The starting design is a 66-residue minibinder that lays its second and third helices against an acidic, mostly helical surface of its target, a protein containing the putative catalytic core domain of the NTP pyrophosphohydrolase MazG.

Target sequence: MMLSTRERCRAGVVVSGVVQDRRERIGTRPGRGPGRAEGHGGIIVTITNRQVAEHAFLLPLYEDDYFPDHVLDRGRAVLLRLCERIEAERPGDLAALYRMTEGATEEFNALEAEFEAAGSEIETVAREEIGEAFWFIAQAYGFADADGEQLIAAREW

Starting design: QKKNVSEKKREELRKIAEKLLEKYPKRKEFFDEYDKVAAGMNFEDHMVLFKELYKKYREHLKKLAQ

Here is the predicted structure of the unmutated complex.
């Protein structure tokens, strides 16, 4: 049986305007919304790390019809809040970082029921993309030696 | 960001992905077998493997939808 027909209501990516170039890449890329954090779910997040602010967290999951966009929006919010916390608290070592990622991982545990209610689940694909997102965050904030498995060790998925 | 994975390693990973997809075309079985293959790999290597596998899987789905 073939895949169900799905509407893809989103994920459109638009390249707009001025390309950054030098460093100014951050220049404002408002194409689809403000260039600062793609916060969603009504959460306004201010991120100063430009690599993070320009990153499209979980984008491959949005492009996969198996995952519900509205729950992915909540997952993005978890990741952005983690970044905001890192910027505010400035963990001084890996142990401090892992305590913060433990909290964010537990928020993803709580999202499992919402995925299930939408006919989905956090399984291999989502696990890999979420893990990559945590890894990206650790690298972006200078924790080159972070252990990718430790970042999501509290997961129940 | 990541270390370079050699072209030889990438070729090997693509062949693994193709064999898995041919043998396990259904989503759950395909990724369950990926989990077994990835077990024991270091984090960076298994992320590269996953990206190659997922790319092949999505290409497969597009062909089936035609």
């Amino acid at each position: 049986m073939m895949l169900s027909t799905r509407e893809r209501c989103r994920a459109g990516v638009v390249v707009s305007g001025v390309v950054q170039d030098r460093r100014e890449r951050i220049g404002t890329r408002p194409g689809r919304g403000p260039g600062r954090a793609e916060g969603h779910g009504g959460i306004i997040v201010t991120i100063t790390n430009r690599q993070v602010a320009e990153h499209a967290f979980l984008l491959p999951l949005y492009e996969d019809d198996y995952f519900p966009d509205h729950v992915l929006d909540r997952g993005r919010a978890v990741l952005l809040r983690l970044c905001e916390r890192i910027e505010a608290e400035r963990p001084g070592d890996l142990a401090a970082l892992y305590r913060m990622t433990e909290g964010a991982t537990e928020e993803f545990n709580a999202l499992e029921a919402e995925f299930e209610a939408a006919g989905s689940e956090i399984e291999t694909v989502a696990r890999e993309e979420i893990g990559e997102a945590f890894w990206f965050i650790a690298q972006a904030y200078g924790f080159a030696d972070a252990d990718g498995e430790q970042l999501i060790a509290a997961r129940e998925w | 960001q990541k270390k370079n994975v050699s072209e030889k390693k990438r070729e090997e990973l693509r062949k693994i992905a193709e064999k898995l997809l041919e043998k396990y075309p259904k989503r759950k079985e395909f990724f369950d077998e990926y989990d077994k293959v990835a077990a024991g790999m270091n984090f960076e290597d298994h992320m590269v493997l996953f990206k190659e596998l997922y790319k092949k899987y999505r290409e497969h789905l597009k062909k089936l939808a035609q």

From binder helix 2, R27 reaches the target loop bearing D64 and Y66, while F31, Y34 and D35 meet the target helix at T124, V125, R127 and E128. Binder helix 3 runs from F43 and E44, beside target W135, to Y54 and R58, near target D64 and E63. All structures and outcomes described here come from computation, and none from measurement. Each mutant is compared with the working design, the best so far, which is initially the starting sequence.

The first swap, R27N, replaces the binder arginine that forms a salt bridge with target D64 and rests against Y66. The mutant ranks far lower, and the calculation cannot place it reliably on the target. Asparagine, short and neutral, probably cannot supply either the reach or the charge of arginine.

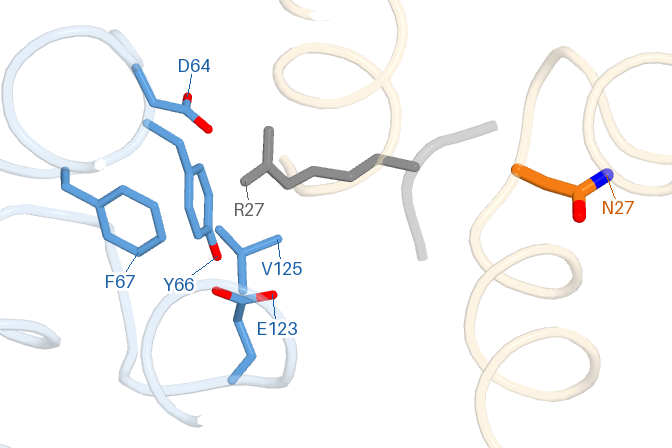
R27N laid onto the earlier design's pose near target D64 and Y66, with the old side chain gray, the new one orange and target residues blue. Dashes in these pictures mark polar contacts in a single prediction; the text goes by what most predictions agree on, which may be fewer bonds.

In binder helix 3, K51Y puts tyrosine in place of the lysine that pairs with target E132. It is a poorer predicted binder, with no dependable pose. The likely cost is the lost salt bridge, since a neutral ring cannot balance the charge of a glutamate.

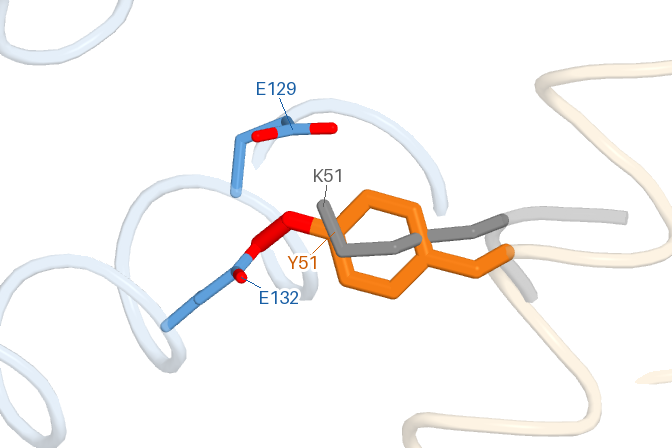
K51Y beside target E129 and E132.

F50G removes the binder ring that lies against target V125, E128 and E129. A large predicted loss follows, and the binder's position becomes uncertain. Glycine would leave a gap in the middle of the interface, and its flexibility may also loosen helix 3.

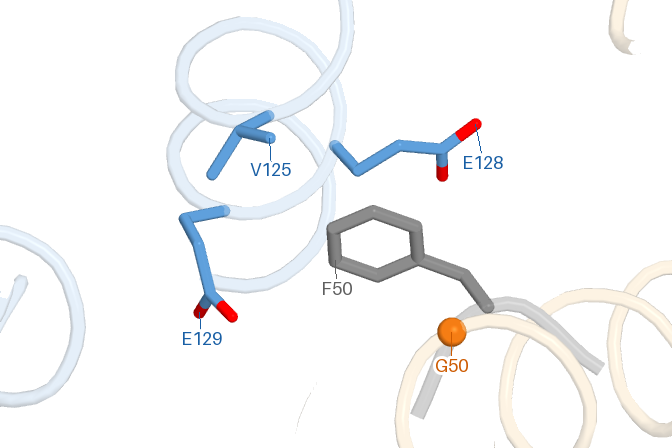
F50G laid onto the earlier design's pose, with target V125, E128 and E129.

One turn along that helix, Y54M exchanges a tyrosine that hydrogen-bonds to target D64 and touches V125. This mutant is predicted to bind more weakly, and no trustworthy arrangement emerges. Methionine remains hydrophobic but lacks the ring and hydroxyl, which probably let tyrosine serve a nonpolar and an acidic neighbour together.

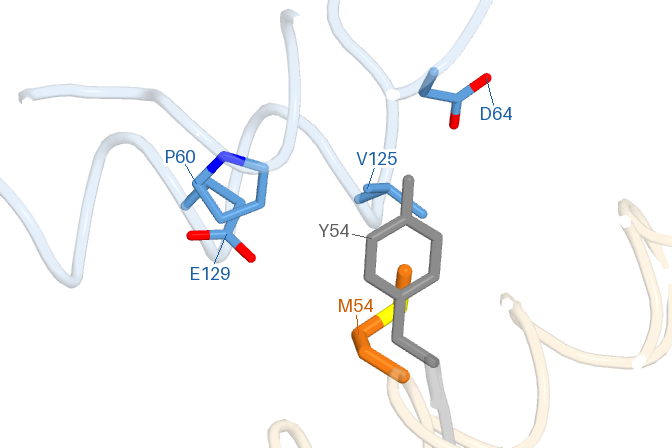
Y54M among target P60, D64, V125 and E129.

With R27L, leucine replaces the binder arginine that engages target D64 and Y66. The calculation strongly disfavors it and leaves the pose unresolved. Leucine could in principle lie against a tyrosine, but it offers aspartate no partner, so hydrophobic contact alone seems insufficient here.

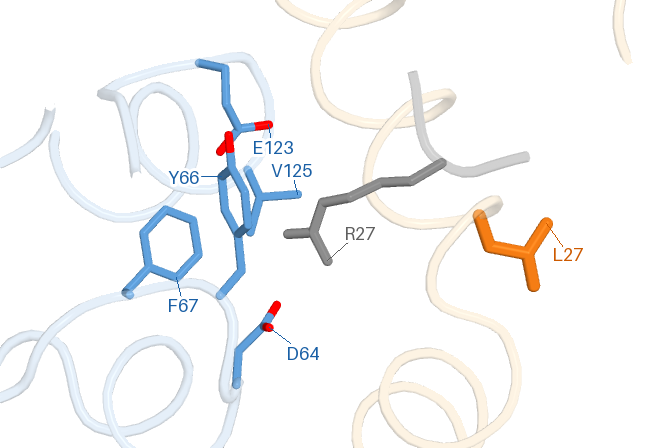
R27L laid onto the earlier design's pose, near target D64, Y66 and F67.

Toward the end of binder helix 3, R58M replaces an arginine that makes a salt bridge with target E63. The mutant is predicted to bind much more tightly and becomes the working design. M58 rests against target D64. An ion pair at the edge of an interface can be worth little because water competes for both charges, and methionine may fit this margin at a smaller cost in lost hydration.

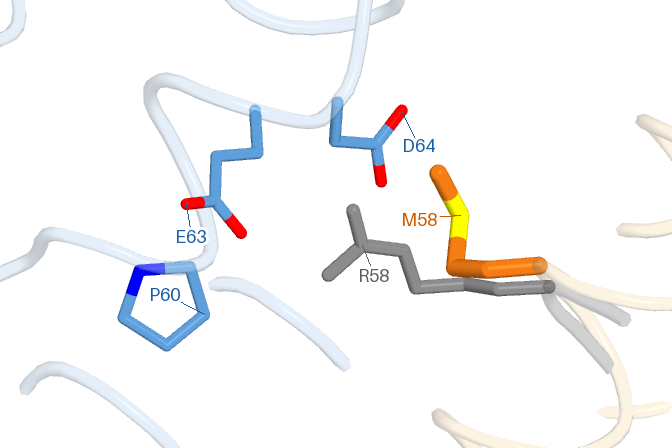
R58M beside target P60, E63 and D64.

On the R58M background, F50I substitutes isoleucine for the binder ring covering target V125, E128 and E129. It ranks far lower and cannot be positioned with confidence. Being hydrophobic is apparently not enough: isoleucine is shorter and branches near the backbone, so it probably cannot span the same surface.

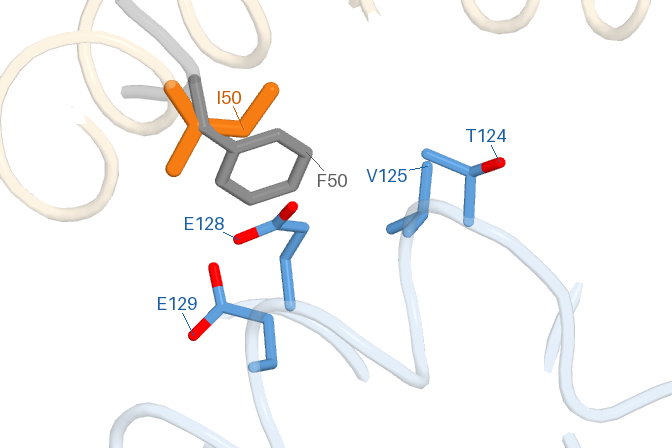
F50I laid onto the earlier design's pose, with target T124, V125, E128 and E129.

R27K puts lysine where the binder's arginine meets target D64 and Y66. The predicted loss is large, and the complex has no well-defined geometry. Because the positive charge is retained, the result suggests a need for arginine's flat guanidinium group, which reaches further, donates hydrogen bonds to a carboxylate and can lie along a ring.

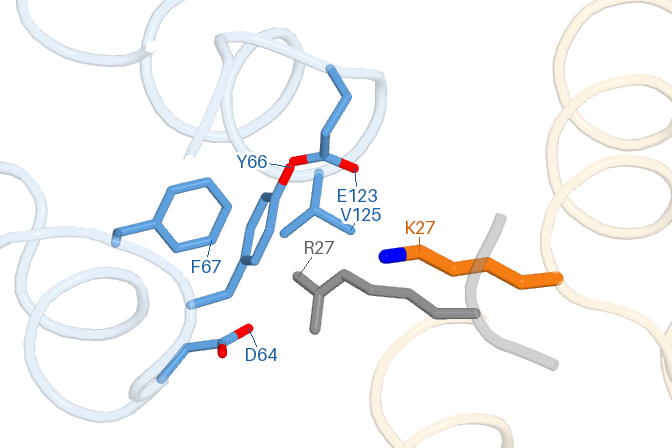
R27K near target D64, Y66 and F67.

K56L changes a lysine in binder helix 3 that has no persistent contact with the target. The mutant ranks higher, making K56L+R58M the working design. The pose shifts, but L56 makes no lasting contact either, so direct contacts do not explain the gain. Leucine may stabilize the helix or alter packing within the binder.

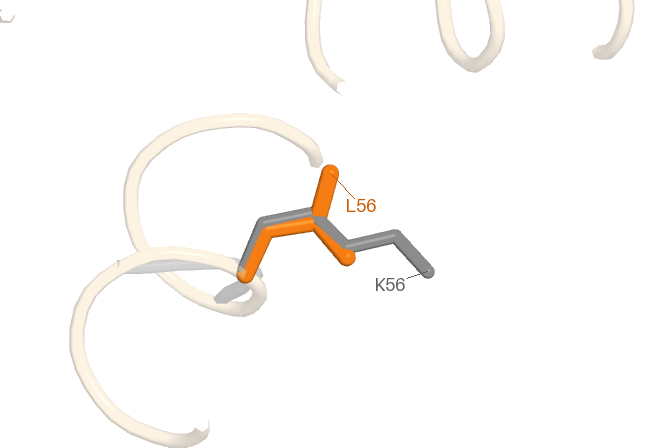
K56L with the old binder laid onto the new pose and no target residue near enough to draw.

F50D introduces aspartate in place of the binder phenylalanine that sits on target V125, E128 and E129. The result is a poorer predicted binder. It adopts a different pose, in which D50 touches target T124 and forms a salt bridge with R127, but lies close to the like charge of E128. The new pairing probably fails to repay both that repulsion and the missing ring.

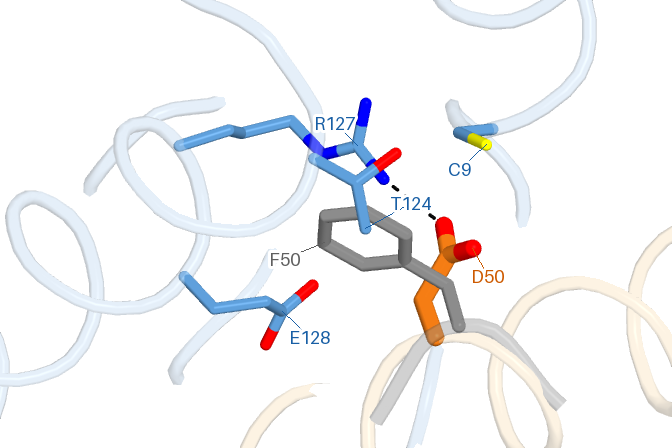
F50D with the old binder laid onto the new pose, near target T124, R127 and E128.

In R27Q, glutamine takes over from the binder arginine held against target D64 and Y66. Binding is predicted to be much weaker, with no reliable placement. Glutamine can donate hydrogen bonds, but its shorter, uncharged side chain seems a poor substitute beside this aspartate.

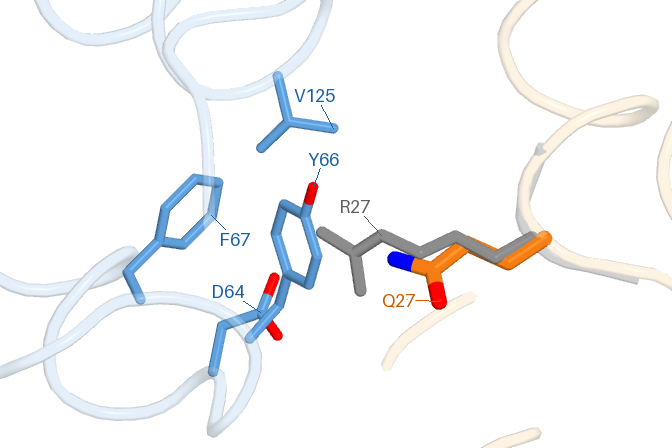
R27Q laid onto the earlier design's pose, with target D64, Y66, F67 and V125.

K2F alters the binder's N-terminal loop, where the lysine has no regular partner on the target. The calculation strongly favors it, and the working design becomes K2F+K56L+R58M. F2 lies against target E132 and W135. The pose also shifts, adding packing of binder M47 against target E128, binder K51 against target E132, and binder Y54 against target L61. The ring plausibly anchors the loop beside the tryptophan and helps seat helix 3.

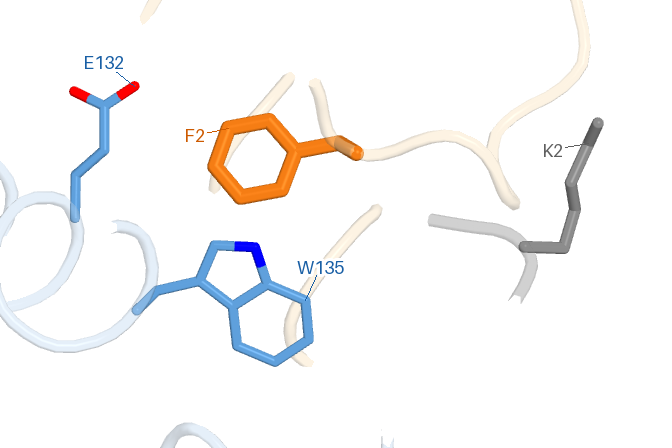
K2F with the old binder laid onto the new pose, beside target E132 and W135.

Early in binder helix 3, F43Y adds a hydroxyl to the ring that contacts target W135 and G148. Predicted binding is essentially unchanged, and the working design keeps phenylalanine. Y43 touches the same residues, suggesting that the ring does the work and the hydroxyl is simply accommodated.

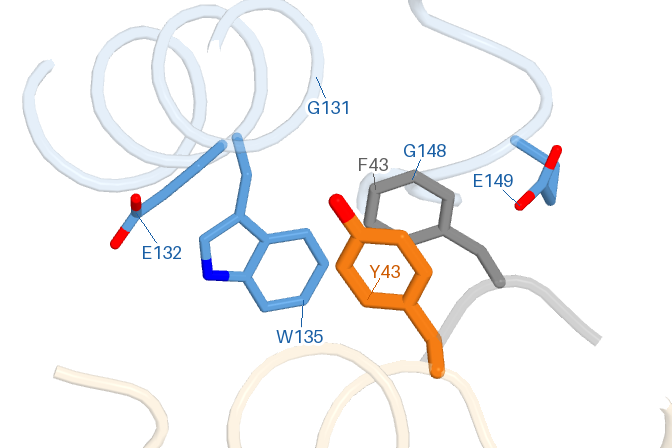
F43Y near target W135, G148 and E149.

M47V shortens the helix 3 side chain that now lies along target E128 and E132. This mutant ranks lower. V47 has no sustained contact with the target, and packing is also lost between binder E44 and target W135 and between binder Y54 and target E129. Methionine's length probably bridges a gap that valine cannot, helping to seat the rest of the helix.

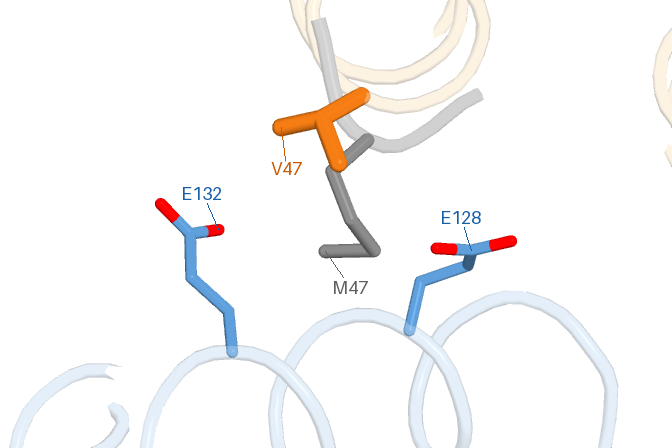
M47V with target E128 and E132.

R27Y places an aromatic ring at the binder position that pairs with target D64 and leans on Y66. It is a far poorer predicted binder. In a shifted pose, Y27 hydrogen-bonds to target R6 and E123 and lies against R6 and R10. Binder D35 loses its hydrogen bond and packing with target T124, and binder F50 loses contact with target E129. The new interactions appear not to compensate for those given up.

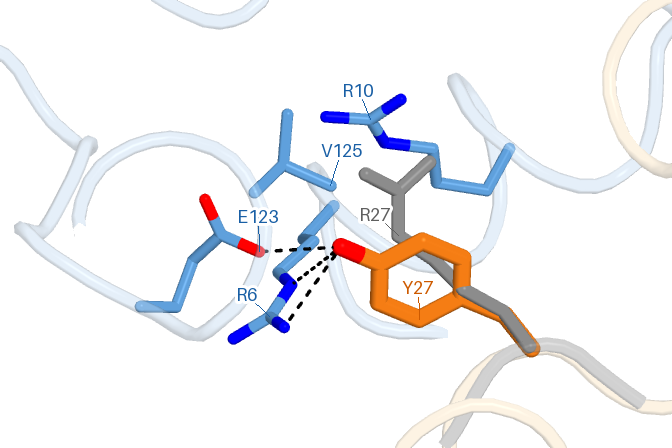
R27Y with the old binder laid onto the new pose, near target R6, R10 and E123.

F2Y adds a hydroxyl to the binder loop's ring, which rests on target E132 and W135. The mutant ranks about level with the working design, so F2 stays. Y2 keeps that packing and adds a hydrogen bond to E132, while binder E44 and M47 lose their packing with target W135 and E128, respectively. These changes may roughly cancel.

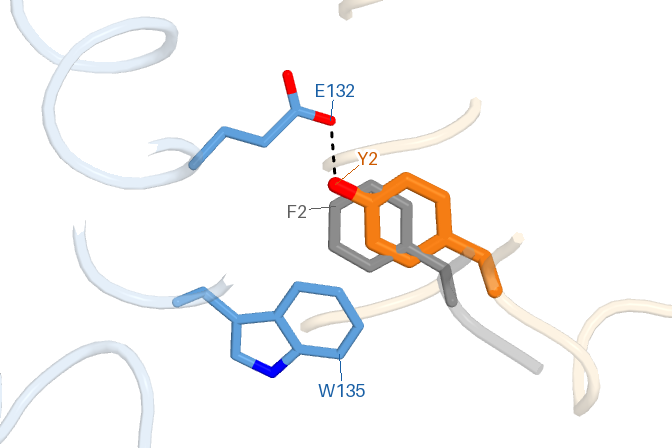
F2Y beside target E132 and W135.

Y54A trims the binder tyrosine that by now touches target P60, L61, D64, V125 and E129 and hydrogen-bonds to D64. The calculation disfavors it. A54 no longer keeps contact with the target, and binder M58 loses its packing against target D64. As with methionine at position 54, the absence of the ring and hydroxyl is the likely cause.

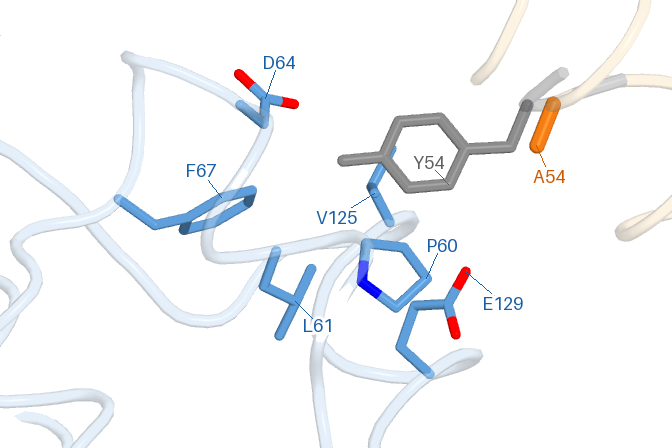
Y54A among target P60, L61, D64, V125 and E129.

The best design overall is K2F+K56L+R58M, which ranks far above the start and has a confidently predicted interface.

Final design: QFKNVSEKKREELRKIAEKLLEKYPKRKEFFDEYDKVAAGMNFEDHMVLFKELYKLYMEHLKKLAQ

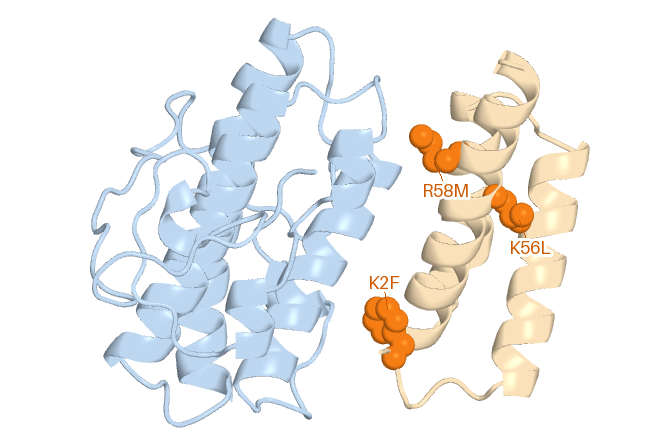
The whole final complex, with the target pale blue, the binder pale orange and the side chains changed by K2F+K56L+R58M as orange spheres.

Against this target, the predictions favor a binder that combines well-placed positive charges with broad packing. Binder position 27 calls for arginine beside target D64 and Y66, since asparagine, leucine, lysine, glutamine and tyrosine all bring large predicted losses. Binder K51, which pairs with target E129 and E132 in the final model, is preferred to tyrosine. The middle of helix 3 does best with large side chains: phenylalanine at 50 over target V125 and the adjacent glutamates, tyrosine at 54 for packing and a hydrogen bond to target D64, and methionine at 47 for reach. Binder F31, Y34, D35, E44 and H46 also line the interface, but their preferences are untested.

At the margins, the calculation favors aromatic rings at binder positions 2 and 43 beside target W135, where phenylalanine and tyrosine serve about equally. It also prefers methionine to arginine at 58 and, for reasons the contacts do not reveal, leucine to lysine at 56. Each retained swap removes a positive charge, so an acidic target need not reward every basic residue. What the predictions advise against is replacing the binder's R27, giving up the salt bridge at 51, shrinking the side chains at 47, 50 or 54, or placing an acid at 50 near target E128.